Designing a nanobody against enamine/imine deaminase

The target, enamine/imine deaminase: MTVTHHDSNARMSQITVHNGTVYLAGQVPSDPSADMRGQTEQVLARIDDLLARAGTSKAQLIAAQIWVTSMAEFDQMNAAWDSWVVPGRPPVRAAVEAKLAKPEWKVEIMVTAALPEG

The starting nanobody, numbered sequentially rather than by an antibody scheme: EVQVVESGGGLVQPGGSLRLSCAASGFTSPFSKLTVGWYRQAPGNQHERVAIILPIGITVYPDSVKGRFTISRDNAKNTGYLQMNSLKSEDTAVYYCAAIRVGPELTYYWGQGTQVTVSS

Computed backbone of the complex, before any changes:
Amino acid sequence: MTVTHHDSNARMSQITVHNGTVYLAGQVPSDPSADMRGQTEQVLARIDDLLARAGTSKAQLIAAQIWVTSMAEFDQMNAAWDSWVVPGRPPVRAAVEAKLAKPEWKVEIMVTAALPEG
Amino acid sequence: EVQVVESGGGLVQPGGSLRLSCAASGFTSPFSKLTVGWYRQAPGNQHERVAIILPIGITVYPDSVKGRFTISRDNAKNTGYLQMNSLKSEDTAVYYCAAIRVGPELTYYWGQGTQVTVSS
């Protein structure tokens, strides 16, 4: 099975597809002046856009990895997440604390999803 | 009214070729933003996705048809295609096209199905 790549630069792809599974690069907020909830909402909106470009949706999520920079703000991240996830169709999830590539980023989320199975 | 109509099925000998067409009409969104998939069902089997083409142009096939089937689309004609080469008896099935609109959930617009029979 061939891996396919989209929205790539020399370093990475935003979307890869293999065996009917869509992999997104980790997404970070575009406006990091927002609080944790706001940054998480931005990240989730980007995920929606990339999933749609890949021909699928958050109803097809398989897995999510969430990195937050502070566990003190964990409930703010979950408030955005819980409002966004499709009832009855949550992915497997891990959420952990980590430093991110830029200090102003509070959250990064990386997901996988299934292509439409019929 | 949204419609999806398949054509191009028929009887073919093993090793032969067929080209299926999937004409879409009545959508309010551009065809280029839809995912197009081909699915098949043989009696006694579950639906199987045999090809999918994403809005970004990526195509995906299961191992059972990879190298033999090719999905494509013509966005100007609102039409998807499935070229089936080197057909085998196990490819015998009803083939369905789906145009798939992405929203919070997926919406499938199915065609009526077209029979493909591979028999000597």

All structures and binding outcomes here are computed predictions, not laboratory observations.

Can I order T35V without worrying about losing binding? In the starting design, our first reference, T35 of CDR1 hydrogen-bonds to the backbone of target G55.

Result: Yes, binding is predicted to hold steady, and the reference stays. Valine cannot form the hydrogen bond but rests against G55, which may compensate.

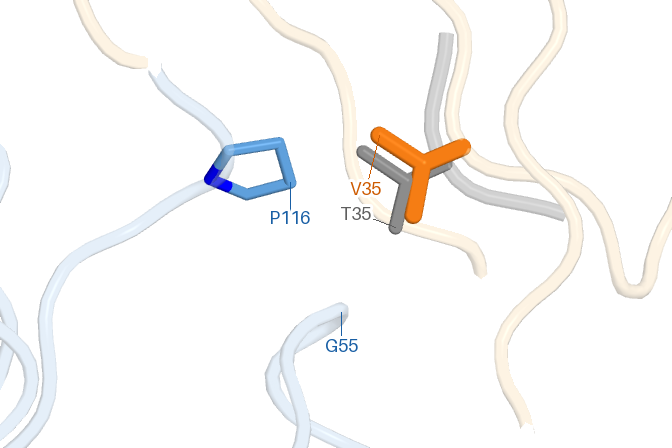
T35V beside target G55 and P116, with the old side chain gray, the new one orange and target residues blue. Each close-up shows one of several predicted models, with close polar atoms joined by dashes; the text follows the consensus of the predictions, so the two can differ.

Is G103Q a better binder, a worse binder, or equivalent? Binder G103, in CDR3, only grazes target S57.

Result: A much worse binder in the prediction, so glycine stays. The variant cannot be placed reliably on the target. Perhaps the loop needs glycine's flexibility or small size.

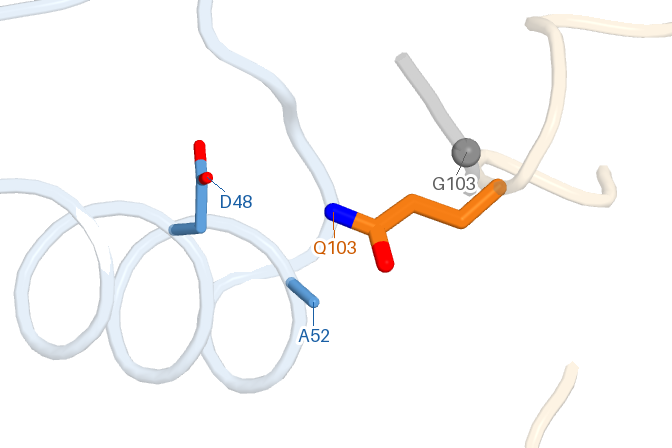
G103Q with target D48 and A52.

Is the V102T variant a poorer binder than the reference? V102 in CDR3 lies against target A52, G55 and T56.

Result: No, it is predicted to be far better and becomes the reference. Threonine keeps the same neighbors, while binder P104 gains a backbone-to-backbone hydrogen bond with target A59. A polar side chain of valine's shape may seat the loop more favorably.

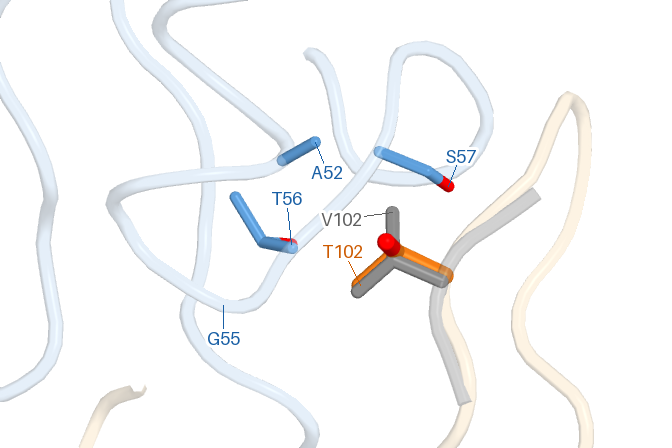
V102T with target A52, G55, T56 and S57.

Does V60L make the binder stick better? V60 in CDR2 touches target L115.

Result: No, modelled binding is much worse, and the change is dropped. Leucine still reaches L115, but binder I52 loses that contact, and binder H47 loses a hydrogen bond to the backbone of target E117. In this setting, the extra bulk may displace its neighbors.

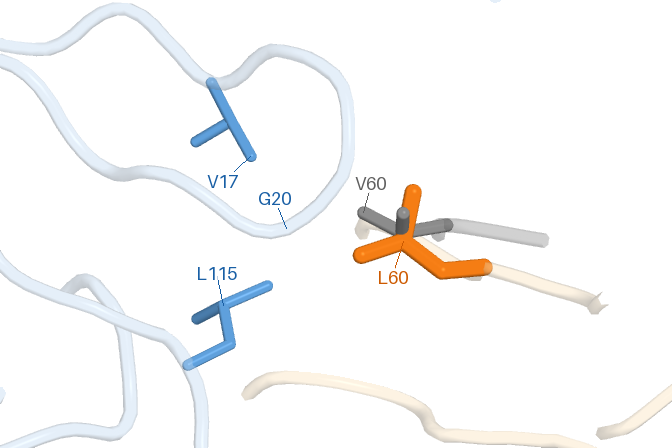
V60L with target V17, G20 and L115.

Should I prioritize Y108A when choosing binders to make? Y108 in CDR3 rests on target P116 and G118 and hydrogen-bonds to the backbone of E117 and G118.

Result: No, set it aside; predicted binding falls sharply. No dependable binding arrangement emerges, plausibly because alanine has neither the ring nor the hydroxyl to hold this end of the target chain.

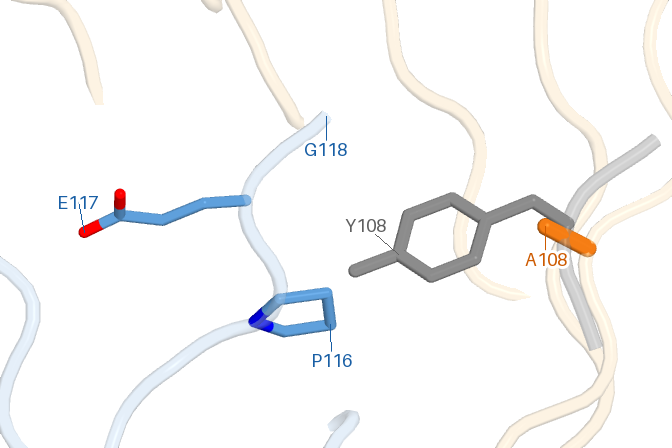
Y108A with target P116, E117 and G118.

Can I order T35S, I100F and L106I together without losing binding? Binder T35 bonds to the backbone of target G55. In CDR3, I100 touches target P116, and L106 meets target T56, Q60 and P116.

Result: No, binding is expected to drop steeply, and none is kept. The variant's position on the target is uncertain. Reshaping the hydrophobic side chains around P116 may spoil their fit, but no single change can be blamed.

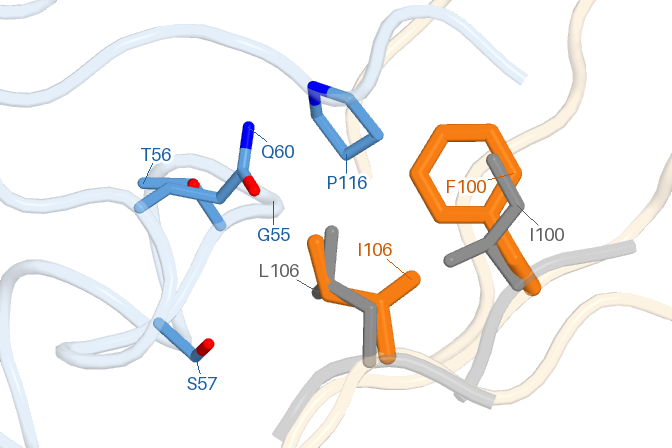
L106I and I100F with target G55, T56, S57, Q60 and P116.

How does T102L compare: better, worse, or equivalent? Binder T102 sits against target A52, G55 and T56.

Result: A far worse binder by prediction, so threonine remains. Leucine touches the same residues, but binder G103 gains a backbone hydrogen bond to target S57, and binder I58 shifts from target V17 to H6. Together with the valine comparison, this suggests that the site prefers something compact and polar.

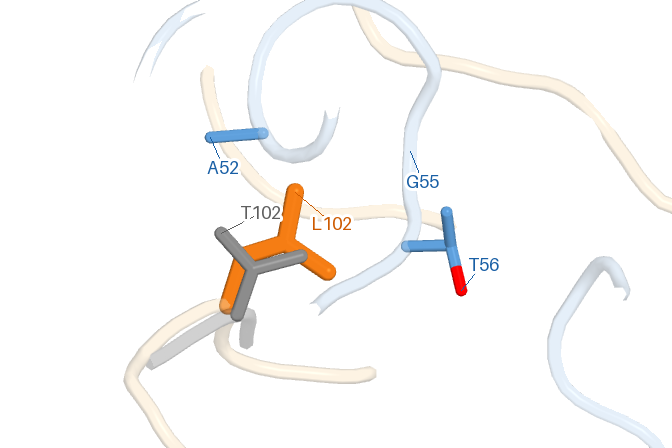
T102L with target A52, G55 and T56.

Is the I58Y variant a poorer binder than the reference? I58 in CDR2 contacts target T4 and V17.

Result: Yes, it is computed to be much poorer and is discarded. Tyrosine lies against target H5 and H6 and hydrogen-bonds to the H5 backbone. However, binder I52 leaves target L115, and binder H47 loses its bond to target E117. Accommodating the ring may cost more than the new bond returns.

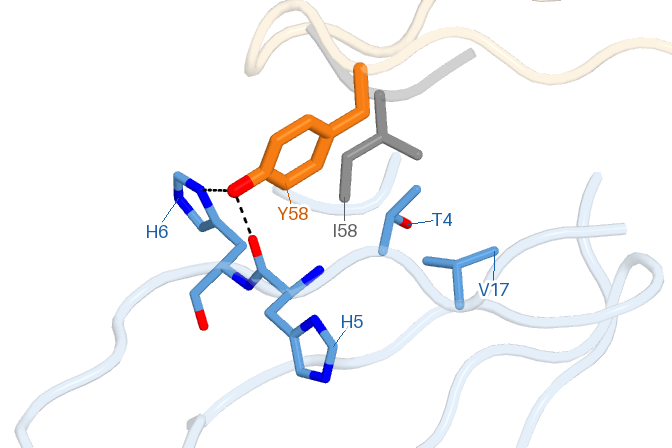
I58Y with target T4, H5, H6 and V17.

Does V60Y help the binder stick? Binder V60 rests against target L115.

Result: No, it worsens predicted binding and is not kept. Tyrosine reaches target V17 as well as L115, but binder I52 loses L115, and binder P104 loses its backbone bond to target S57. As with leucine, a larger residue seems to disturb this reference's other contacts.

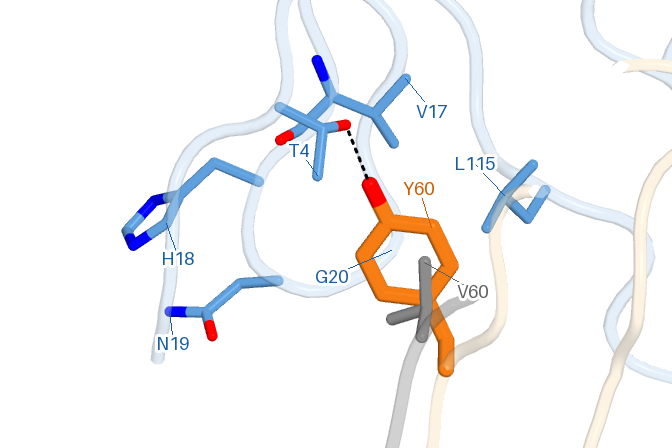
V60Y with target residues including V17, G20 and L115.

Should I prioritize the combination of L54V, P104T and Y108Q? L54 in CDR2 touches target A54 and L115. The backbone of binder P104 bonds to target S57 and A59, and binder Y108 holds target P116 through G118.

Result: No, pass it over; expected binding falls. Binder V54 contacts target A54 and G55, while T104 only brushes target D48 and K58, and Q108 hardly reaches target P116 and G118. The hydrogen bonds lost at 104 and 108 are a plausible cause, though the effects cannot be separated.

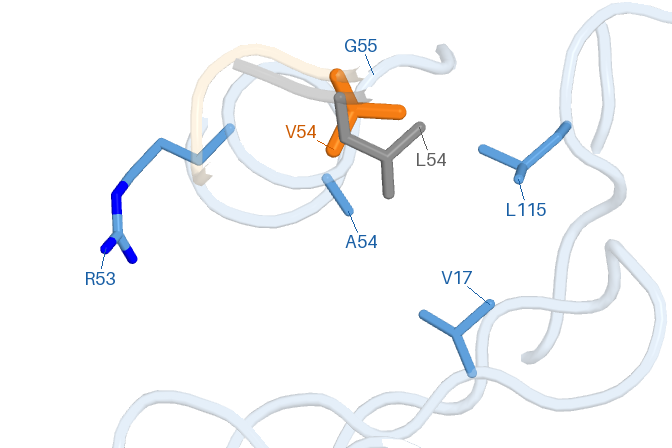
L54V with target V17, R53, A54, G55 and L115.

Can I order L54G without risking binding? Binder L54 leans on target A54 and L115.

Result: Yes, binding is predicted to improve, and this becomes the reference. Glycine only skims target A54 and G55, but binder R49 gains a hydrogen bond to the backbone of target L115, binder T35 settles against target G55, and binder I58 reaches target H6. Other contacts disappear, including binder H47's bond to target E117. Removing bulk may let the surrounding residues fit better overall.

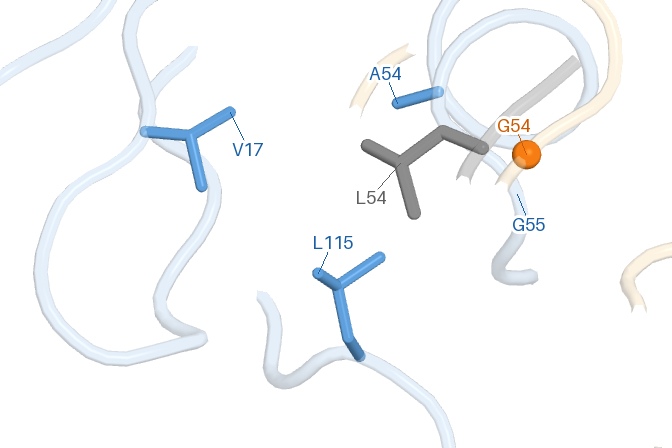
L54G with target V17, A54, G55 and L115.

Do T35V, V60L and R101E together give a better, worse, or equivalent binder? Binder T35 touches target G55 and bonds to its backbone, V60 contacts target G20 and L115, and R101 in CDR3 has no lasting contact.

Result: A better binder in the prediction, and all three changes enter the reference. V35 and L60 keep their neighbors, minus the hydrogen bond, and E101 stays off the target. Binder I56 regains target H6, while binder R49 loses its bond to target L115. The contacts do not reveal which change helps. V60L alone was harmful earlier, so its effect may depend on its companions or on room left by L54G.

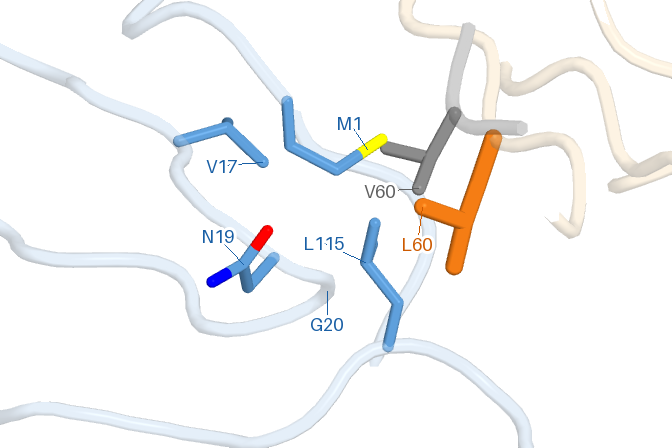
V60L with target M1, V17, N19, G20 and L115.

Is the variant with I52R, Y61K and Y108N a poorer binder than the reference? In CDR2, I52 touches target L115 and Y61 has no regular partner. Binder Y108 rests on target G118 and bonds to its backbone.

Result: Yes, it is predicted to be far poorer, and the reference stands. Binder R52 bonds to the backbone of target G55 and touches target P116, while K61 and N108 hold nothing consistently. Binder R49 and I100 both lose P116. The combination probably loosens the grip on the target's tail.

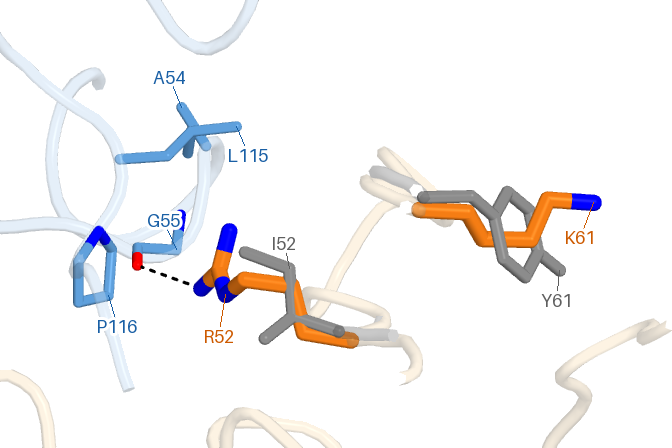
I52R and Y61K with target A54, G55, L115 and P116.

Do P55V, I56E and I58T make the binder stick better? In CDR2, P55 meets target G55, I56 meets target H6 and R53, and I58 meets target H6, V17 and A54.

Result: No, computed binding is much worse, and none is carried forward. No convincing complex is found. Losing proline's rigidity or the isoleucines' hydrophobic surface could be responsible.

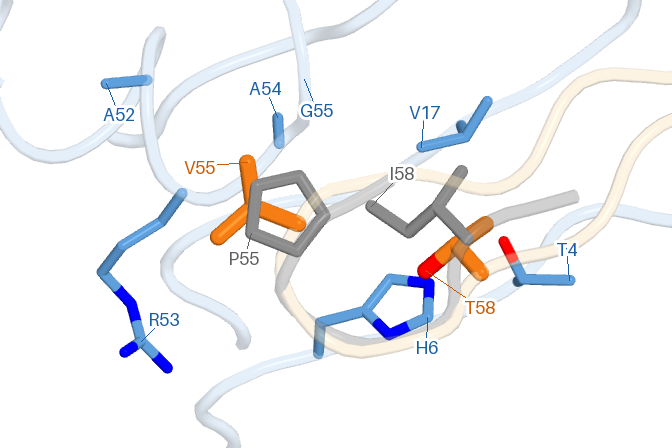
I58T and P55V, overlaid on the reference's pose, with target residues including H6, V17, A54 and G55.

Should I prioritize Y61L? Binder Y61 makes no persistent contact with the target.

Result: No particular reason; predicted binding is essentially unchanged, and tyrosine stays. Leucine does not engage the target either, which likely explains the tolerance.

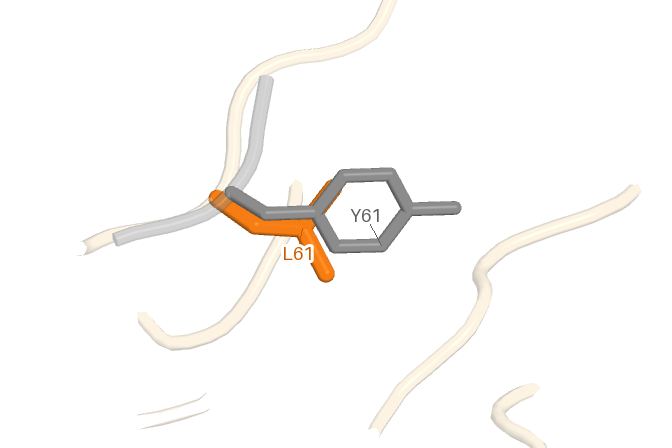
Y61L, with no target residue near enough to draw.

Can I order I56Y without worrying about binding? Binder I56 lies against target H6 and R53.

Result: No, binding is expected to drop greatly, so isoleucine stays. Tyrosine touches and hydrogen-bonds to R53 but gives up H6, and binder I52 slips from target L115 to P116. As at position 58, a bulky ring may shift CDR2 unfavorably.

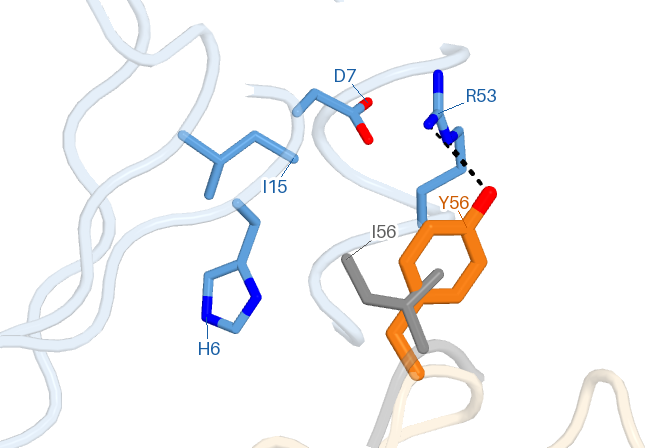
I56Y with target H6, D7, I15 and R53.

Is E105L better, worse, or equivalent? E105 in CDR3 touches target A59 and V86.

Result: Equivalent as modelled, so the reference is unchanged. Leucine makes only glancing contact with target S57, A59 and V86, suggesting that this side chain contributes little.

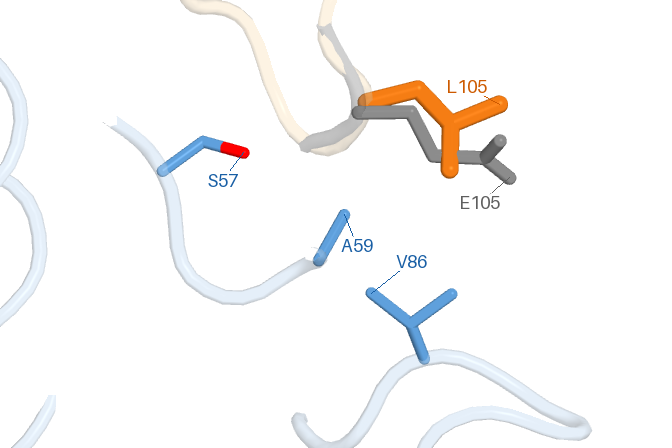
E105L with target S57, A59 and V86.

Is the L106G variant a poorer binder than the reference? Binder L106 nestles among target T56, Q60 and P116.

Result: Yes, it is predicted to be much poorer, and leucine is retained. Glycine loses these contacts, and binder I100 also lets go of P116. New hydrogen bonds from binder T102 and G103 to target T56 and S57 apparently cannot replace the missing hydrophobic support.

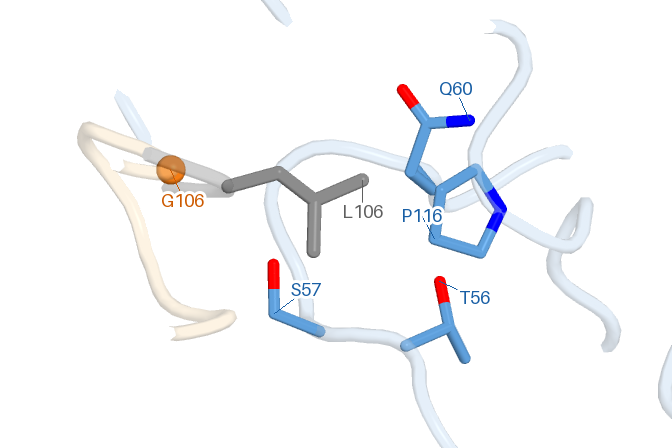
L106G with target T56, S57, Q60 and P116.

The best design carries T35V, L54G, V60L, R101E and V102T. It is predicted to bind far better than the start, and its interface is modelled with confidence.

Its sequence: EVQVVESGGGLVQPGGSLRLSCAASGFTSPFSKLVVGWYRQAPGNQHERVAIIGPIGITLYPDSVKGRFTISRDNAKNTGYLQMNSLKSEDTAVYYCAAIETGPELTYYWGQGTQVTVSS

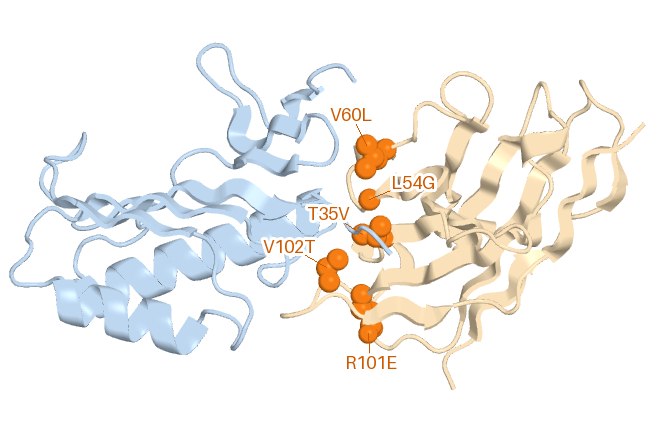
The final complex, with the target pale blue, the binder pale orange and side chains that differ from the start as orange spheres.

The predictions favor a binder that holds the target's L115 to G118 tail and the stretch from G55 to Q60. In CDR3, that means a compact polar threonine at 102, glycine at 103, hydrophobic leucine at 106 and tyrosine at 108. The backbone of binder P104 bonds to target S57 and A59, while binder I100 and framework R49 engage target P116, though none of these three is tested alone.

In CDR2, the predictions favor glycine at 54 and aliphatic side chains at 52, 56, 58 and 60, facing target H6, V17 and L115. Leucine at 60 is favored only in combination with other changes. Binder position 35 accepts threonine or valine, and 61 and 105 tolerate leucine. The changes to avoid are tyrosine at 56, 58 or 60, larger residues at 102 or 103, and trimming 106 or 108. A new hydrogen bond is no guarantee of better predicted binding when neighboring contacts are lost with it.